# Reviewing nanobody edits against a Dam methyltransferase

The target is a DNA N-6-adenine-methyltransferase (Dam) from a marine sediment metagenome, and its sequence may represent just one domain. The binding site is mostly loop, with a small helical portion. The binder is a 114-residue nanobody, numbered sequentially rather than by an antibody scheme. All structures and binding effects described here are predicted by computation, and none has been measured.

Target sequence: MNTEWETPDYIFEPLQKEFDLDLDVCASHENAKLPNYFTKEDDGLVQHWGSHRVWCNPPYGRGLIEPWVRKAYRRPVYTLTVILLPAWTDRRWFHRYVWDGECPQSGIRVRLLEGRPRFLENGVPSKNTGTFGSMVVIFGA

Starting nanobody: QVQLQESGGGLVQAGGSLRLSCAASGSLSSNRREGWYRQAPGKQREFVAISSNINIRYAGSVKGRFTISRDNAKNTVYLQMNSLEPEDTAVYYCNVMDGTDKYWGQGTQVTVSA

Backbone model:
Amino acid sequence: MNTEWETPDYIFEPLQKEFDLDLDVCASHENAKLPNYFTKEDDGLVQHWGSHRVWCNPPYGRGLIEPWVRKAYRRPVYTLTVILLPAWTDRRWFHRYVWDGECPQSGIRVRLLEGRPRFLENGVPSKNTGTFGSMVVIFGA
Amino acid sequence: QVQLQESGGGLVQAGGSLRLSCAASGSLSSNRREGWYRQAPGKQREFVAISSNINIRYAGSVKGRFTISRDNAKNTVYLQMNSLEPEDTAVYYCNVMDGTDKYWGQGTQVTVSA
């Protein structure tokens, strides 16, 4: 299964303009959204995100989301991380790292996207996406 | 608007060397990456070498033989290609990503004869 889907521009471009994102931590040489990026070979989870304004579209496979959310959660003071996630509010990682009962945890923002976006595969909307809701989770300032 | 002009391609015997240049006309920000891709007949375009502010990367097939470098005063990126092999024969393309904007050159032919 392909887990390296590309975020549609209509989702990414407004976020880039709003947050001035400068590092794409889950990319390939072909689908990177920003000039500075990490690939699967680099493994963004073992890299320092420093004071970057981070874009993250992690792989959605079994057990693959939580490590990325945890790293964003444990951020250095100056790191901003914007993550595109499925809106799976039943999952433990959501309640552990994002939500606090009735609202997001302190320093975290959640934006629920209307509709079910189709992610890109080789520049074309993928038939294997568009079946789940999405949210944008913002960790930090 | 940025325009990219490749040069330095040509015919060379196996074991030889070539140096490709990619000169950018126009203004580029400090938040950019520059790189080289290639496309052999009947094959998909593949990355060769990429330089960004945080690292430099090479395709496995060229690592140790090719070197990417930059001259900021001339707004030019280079690809030094040593120990060339016939399988390196391809059209080589310069690519620049400046912020979110992507630019491509028209390509330069490299042919390596046995």

At the start, the nanobody's CDR1 lies against target His29, Pro35 and Tyr37, while CDR2 meets His29, Asn36, Tyr37, Phe38 and Asp42. CDR3 covers target Lys33 to Pro35 and reaches the helical Gln16. The nanobody's own Tyr37 and Phe47, both in the framework, contact target His29. Each design below is made from, and compared with, the best design so far.

## 1. N31D and I54V

Binder Asn31, in CDR1, rests on target Pro35, and Ile54, in CDR2, lies against target Asn36 and Phe38. Together the edits are predicted to be very damaging, and they are dropped. The model cannot place this nanobody reliably. The added negative charge, the shortened hydrophobic side chain or both could be responsible.

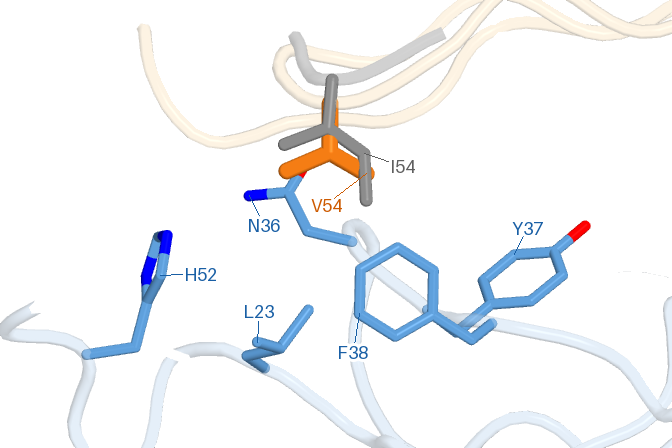
I54V is shown near target Asn36, Tyr37 and Phe38, with the old side chain gray, the new one orange and target residues blue. In every panel, a dashed line is a polar contact in that particular model; the description keeps to bonds found in a majority of the models.

## 2. R57K

Arg57, in CDR2, contacts target His29 and Tyr37, hydrogen-bonds to the backbone of that tyrosine and forms a salt bridge with Asp42. With lysine, the nanobody is more likely to bind, by the model, and becomes the best design so far.

Lys57 keeps the salt bridge and the His29 contact but lets go of target Tyr37, and binder Ile50 loses its packing on His29. Lost contacts do not explain a gain, though the slimmer cation may fit more easily.

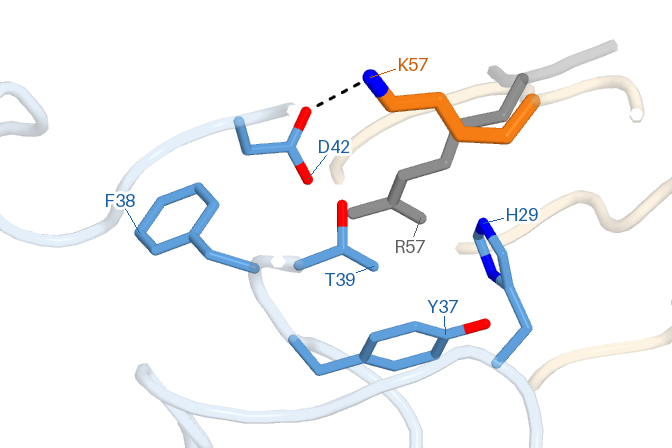
R57K is shown with target His29, Tyr37 and Asp42.

## 3. I54P

Binder Ile54 now lies across target Asn36, Tyr37 and Phe38. The model makes the proline variant far less likely to bind, so isoleucine stays. No dependable pose emerges. Proline has less hydrophobic reach and restricts the backbone, either of which could unsettle CDR2 against this aromatic patch.

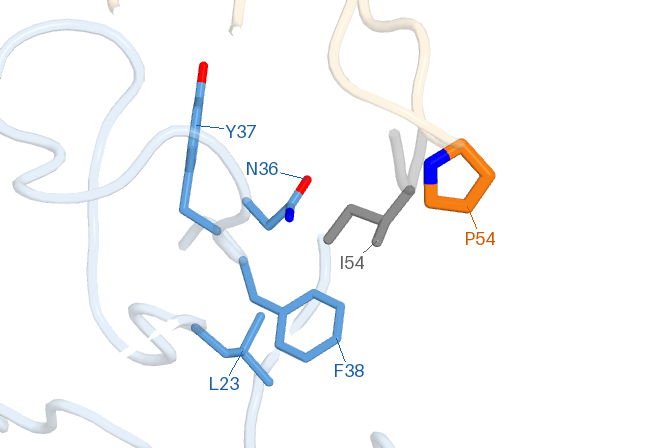
I54P is shown near target Asn36, Tyr37 and Phe38, with the variant laid onto the earlier design's pose.

## 4. K57L and T100N

Binder Lys57 touches target His29 and pairs with Asp42, while Thr100, in CDR3, sits against target Gln16. Severe damage is predicted, and neither edit is kept. The binding position becomes uncertain. Leucine cannot form the salt bridge, which is a plausible cause, but the more polar asparagine at 100 may also contribute.

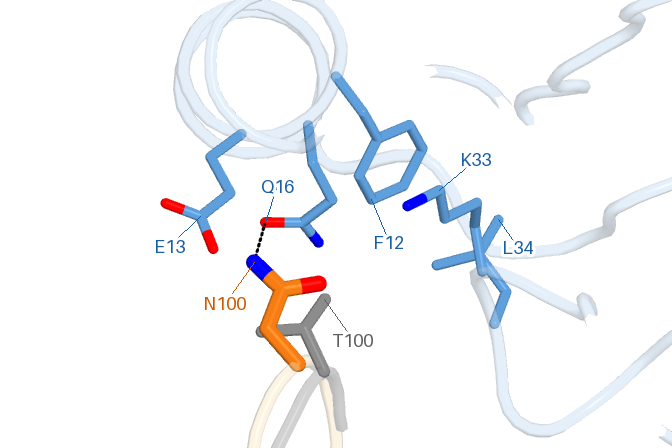
T100N is shown with target Phe12, Glu13 and Gln16.

## 5. N53G

Asn53, in CDR2, hydrogen-bonds through its backbone to target Asn36. Glycine here is predicted to be highly damaging and is set aside.

The backbone bond survives, and binder Ser52 and Ile54 even gain hydrogen bonds to Asn36, so the contacts leave the result unexplained. Asparagine may help hold a loop shape that the more flexible glycine maintains poorly.

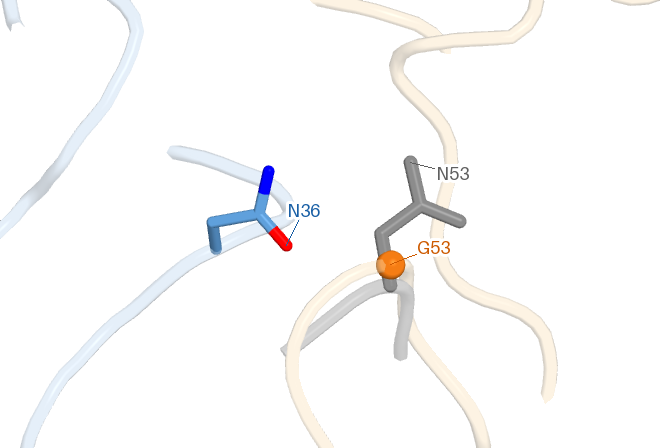
N53G is shown beside target Asn36.

## 6. R33G and K102S

Arg33, in CDR1, packs against target Pro35 and Tyr37 and hydrogen-bonds to that tyrosine and the His29 backbone. Lys102, in CDR3, only grazes target Glu6, Glu30 and Ala32. By the model, this design is much less likely to bind, and both edits are discarded.

No reliable complex is found. Removing the well-connected arginine is the more obvious suspect, but the edits are not tested apart, and each removes a positive charge.

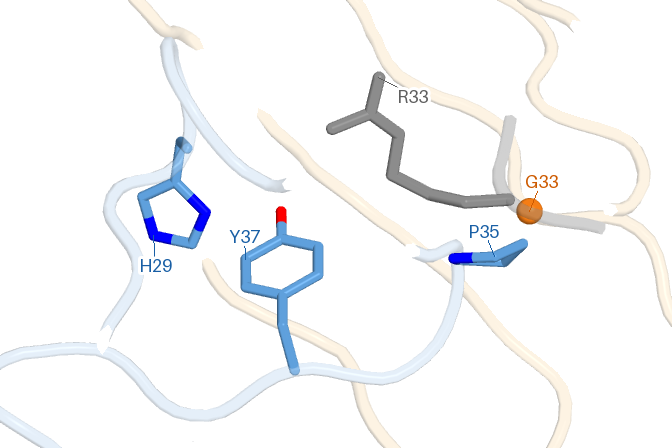
R33G is shown near target His29, Pro35 and Tyr37, with the variant laid onto the earlier design's pose.

## 7. S52N and G99N

Ser52, in CDR2, brushes target Pro35 and Asn36, and Gly99, in CDR3, brushes Leu34 and Pro35. The pair is predicted to be advantageous, and both edits join R57K in the best design so far.

Asn52 packs on Pro35 and hydrogen-bonds to its backbone, while Asn99 stays marginal. Binder Asn31 gains a hydrogen bond to target Asn36 and Ile50 returns to His29, although Met97 loses target Lys33. The longer reach of Asn52 could account for the gain, but neither edit can be credited alone.

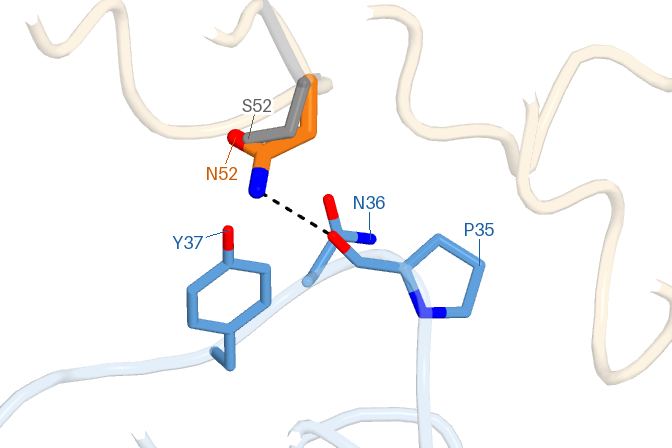
S52N is shown with target Pro35, Asn36 and Tyr37.

## 8. N55G

Asn55, in CDR2, has only slight contact with target Tyr37 and Asp42. The glycine variant is more likely to bind, by the model, and takes over as the best design so far.

Gly55 has no lasting contact with the target. Its neighbor Ile54 gains packing on target Tyr37, while Asn52 no longer packs on Pro35. Glycine may allow a turn that seats the isoleucine better.

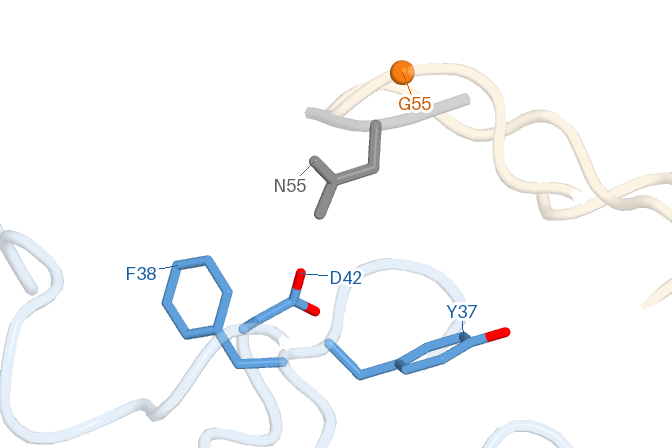
N55G is shown near target Tyr37, Phe38 and Asp42.

## 9. N31L

Binder Asn31 now hydrogen-bonds to target Asn36. Leucine is predicted to do serious damage, so asparagine remains.

Leu31 finds no stable partner. Binder Arg32 gains packing on target Pro35 and Lys102 bonds to the Ala32 backbone, but Arg33 loses its bond to the His29 backbone and Ile50 loses His29 too. Without the polar amide, the nanobody seems to shift into a poorer fit.

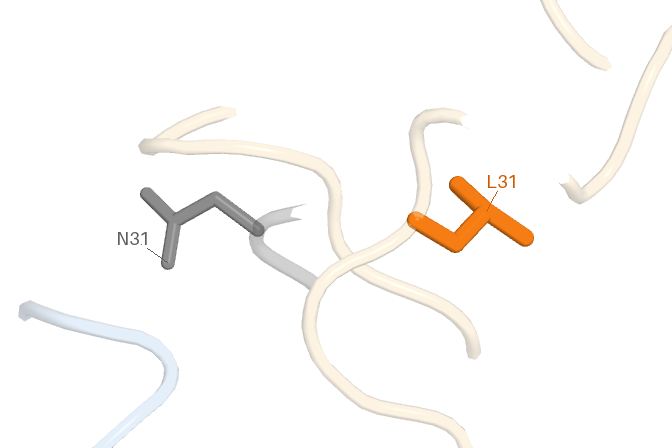
N31L is shown with the old binder laid onto the new pose and no target residue close enough to draw.

## 10. I54P

This edit returns, now with Asn52 and Gly55 nearby, and again replaces an isoleucine lying on target Asn36, Tyr37 and Phe38. The prediction is once more very damaging, and the edit is dropped. The pose is again unreliable, suggesting that an adjacent glycine cannot compensate for proline's stiffness or shorter reach.

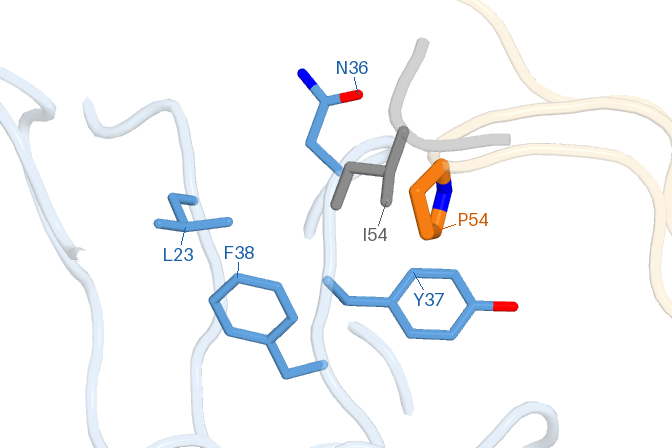
I54P is shown with target Leu23, Asn36, Tyr37 and Phe38.

## 11. R32V

Arg32, in CDR1, makes only glancing contact with target Pro35. Valine leaves the nanobody less likely to bind, by the model, and is not adopted.

Val32 is just as peripheral. Binder Asn31 gains packing on Pro35, but Ile50 loses target His29 and Ile54 loses Tyr37 and Phe38. The arginine may act indirectly, through its charge or by supporting the loops.

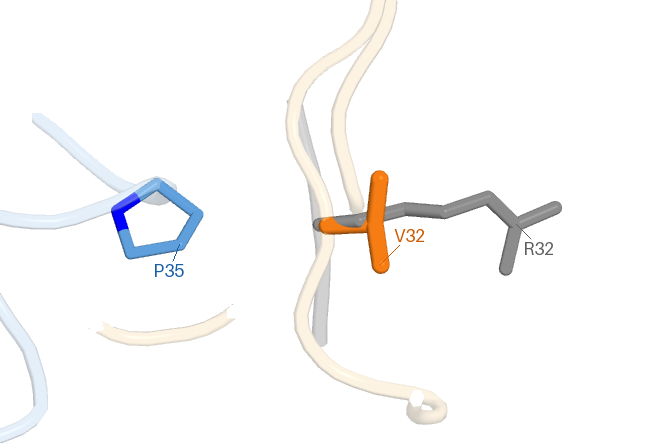
R32V is shown beside target Pro35.

## 12. R32Y

The same binder arginine, at the edge of target Pro35, is exchanged for a large aromatic residue. This too is predicted to be damaging, and Arg32 stays.

Tyr32 hardly reaches Pro35, while binder Asn31 gains packing there and Thr100 gains target Phe12. These contacts do not account for the decline. Since both a small and a large neutral replacement fare worse, arginine's charge or flexible shape may matter more than bulk.

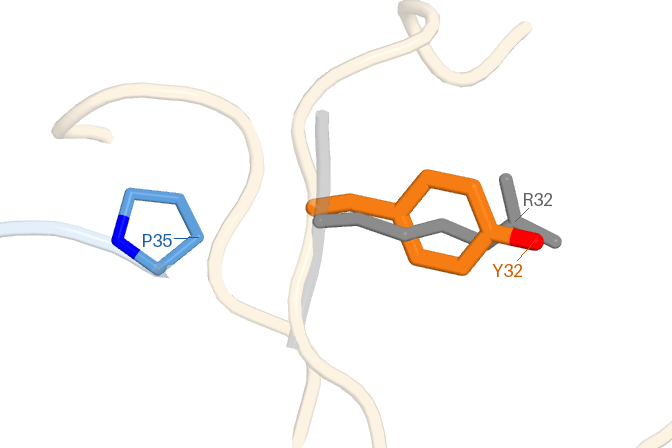
R32Y is shown beside target Pro35.

## 13. N52D

Binder Asn52 hydrogen-bonds to the backbone of target Pro35. With aspartate, the design is far less likely to bind, by the model, and is not carried forward.

Asp52 only skims target Pro35, Asn36 and Tyr37. Binder Arg33 and Ile50 lose their hold on His29, and Ile54 loses target Tyr37. New contacts, from Ile50 and Lys57 to that tyrosine and from Asn31 to Pro35, do not compensate. The likely reason is that proline's backbone carbonyl needs a hydrogen-bond donor, which asparagine supplies and charged aspartate cannot.

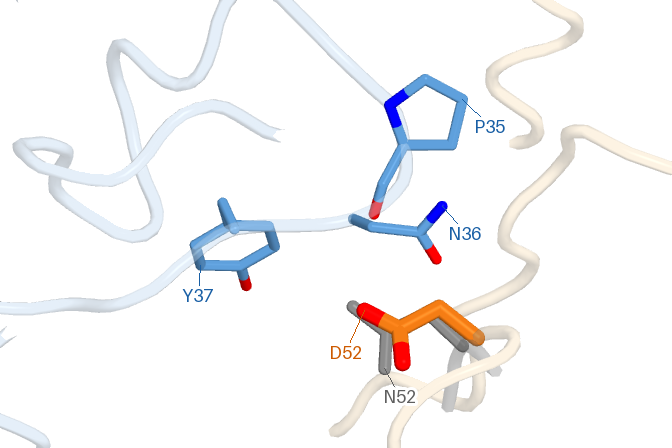
N52D is shown with target Pro35, Asn36 and Tyr37.

## 14. N53T and K102N

Binder Asn53 makes its backbone bond to target Asn36. Lys102 now forms a salt bridge with target Glu6, while also lying near the like-charged Lys33. The combination is predicted to be strongly damaging, and both edits are left behind.

The model settles on no trustworthy pose. Branched threonine could distort the CDR2 turn, and asparagine at 102 gives up the salt bridge, but their effects cannot be separated.

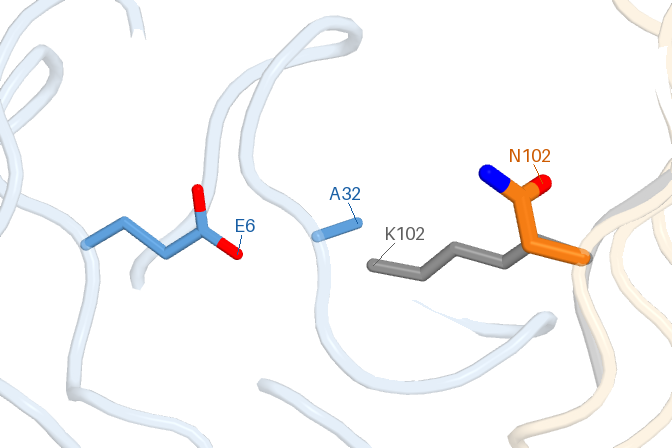
K102N is shown near target Glu6 and Ala32, with the variant laid onto the earlier design's pose.

## 15. I50P

Ile50, at the base of CDR2, leans on target His29. Proline makes binding much less likely, by the model, so the best design so far is unchanged.

Pro50 still contacts His29, but binder Arg33 loses its bond to that residue's backbone, Ile54 leaves target Tyr37, and Lys57 loses its salt bridge with Asp42. Proline probably deforms the strand that positions CDR2.

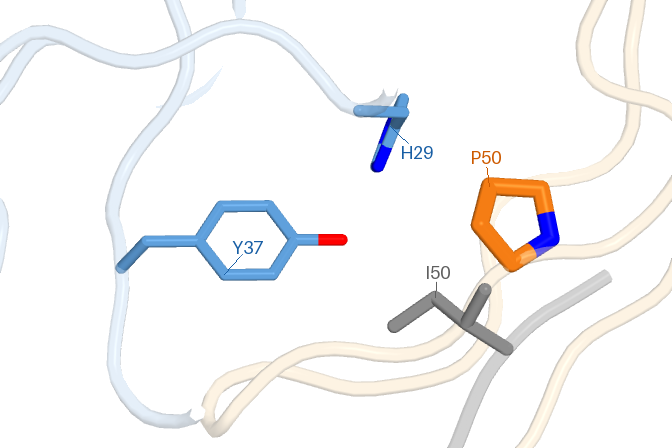
I50P is shown with target His29 and Tyr37.

## 16. T100L

Binder Thr100 sits against Gln16 on the target's helix. Leucine is predicted to be very damaging and is not retained.

Leu100 keeps Gln16 and adds target Phe12, yet binder Ile50 loses His29 and Ile54 loses target Tyr37. The larger side chain may tilt the nanobody, gaining helix contact at the expense of CDR2.

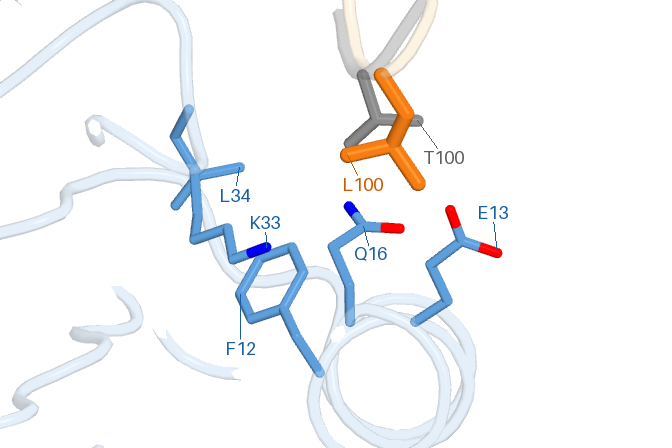
T100L is shown with target Phe12, Gln16 and Leu34.

## What this target wants from a binder

The best overall is design 8, carrying S52N, N55G, R57K and G99N. By the model, it is far more likely to bind than the starting nanobody, and its interface is predicted with confidence.

Final nanobody: QVQLQESGGGLVQAGGSLRLSCAASGSLSSNRREGWYRQAPGKQREFVAISNNIGIKYAGSVKGRFTISRDNAKNTVYLQMNSLEPEDTAVYYCNVMDNTDKYWGQGTQVTVSA

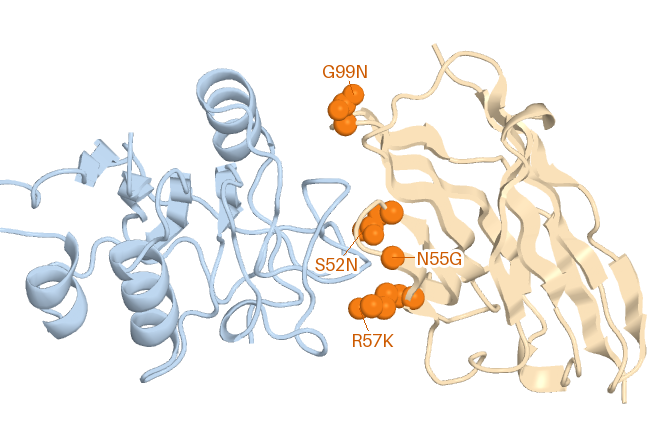
The whole final complex is shown with the target pale blue, the binder pale orange and the side chains that differ from the start as orange spheres.

The predictions favor a close fit along the target loop from His29 to Asp42. Target His29 is held by binder Arg33, Tyr37, Phe47, Ile50 and Lys57, and Met97 covers target Lys33 to Pro35. Of these, Tyr37, Phe47 and Met97 are never varied.

On the binder, the favored chemistry is a neutral amide at 52 to bond to the target's Pro35 backbone, another at 31 for Asn36, and hydrophobic isoleucine at 54 over target Tyr37 and Phe38. Lysine is preferred to arginine at 57, opposite Asp42. Asn53, Gly55 and Arg32 appear to help indirectly, and compact Thr100 suits the helix. Arg33 and Lys102, which pairs with target Glu6, are sensible to keep, although they are only tested alongside other edits.

The predictions argue against proline at 50 or 54, aspartate at 52, glycine at 53, leucine at 31 or 100, and valine or tyrosine at 32. They also favor judging the whole interface, since a new contact in one place often comes with a poorer hold on target His29 and Tyr37.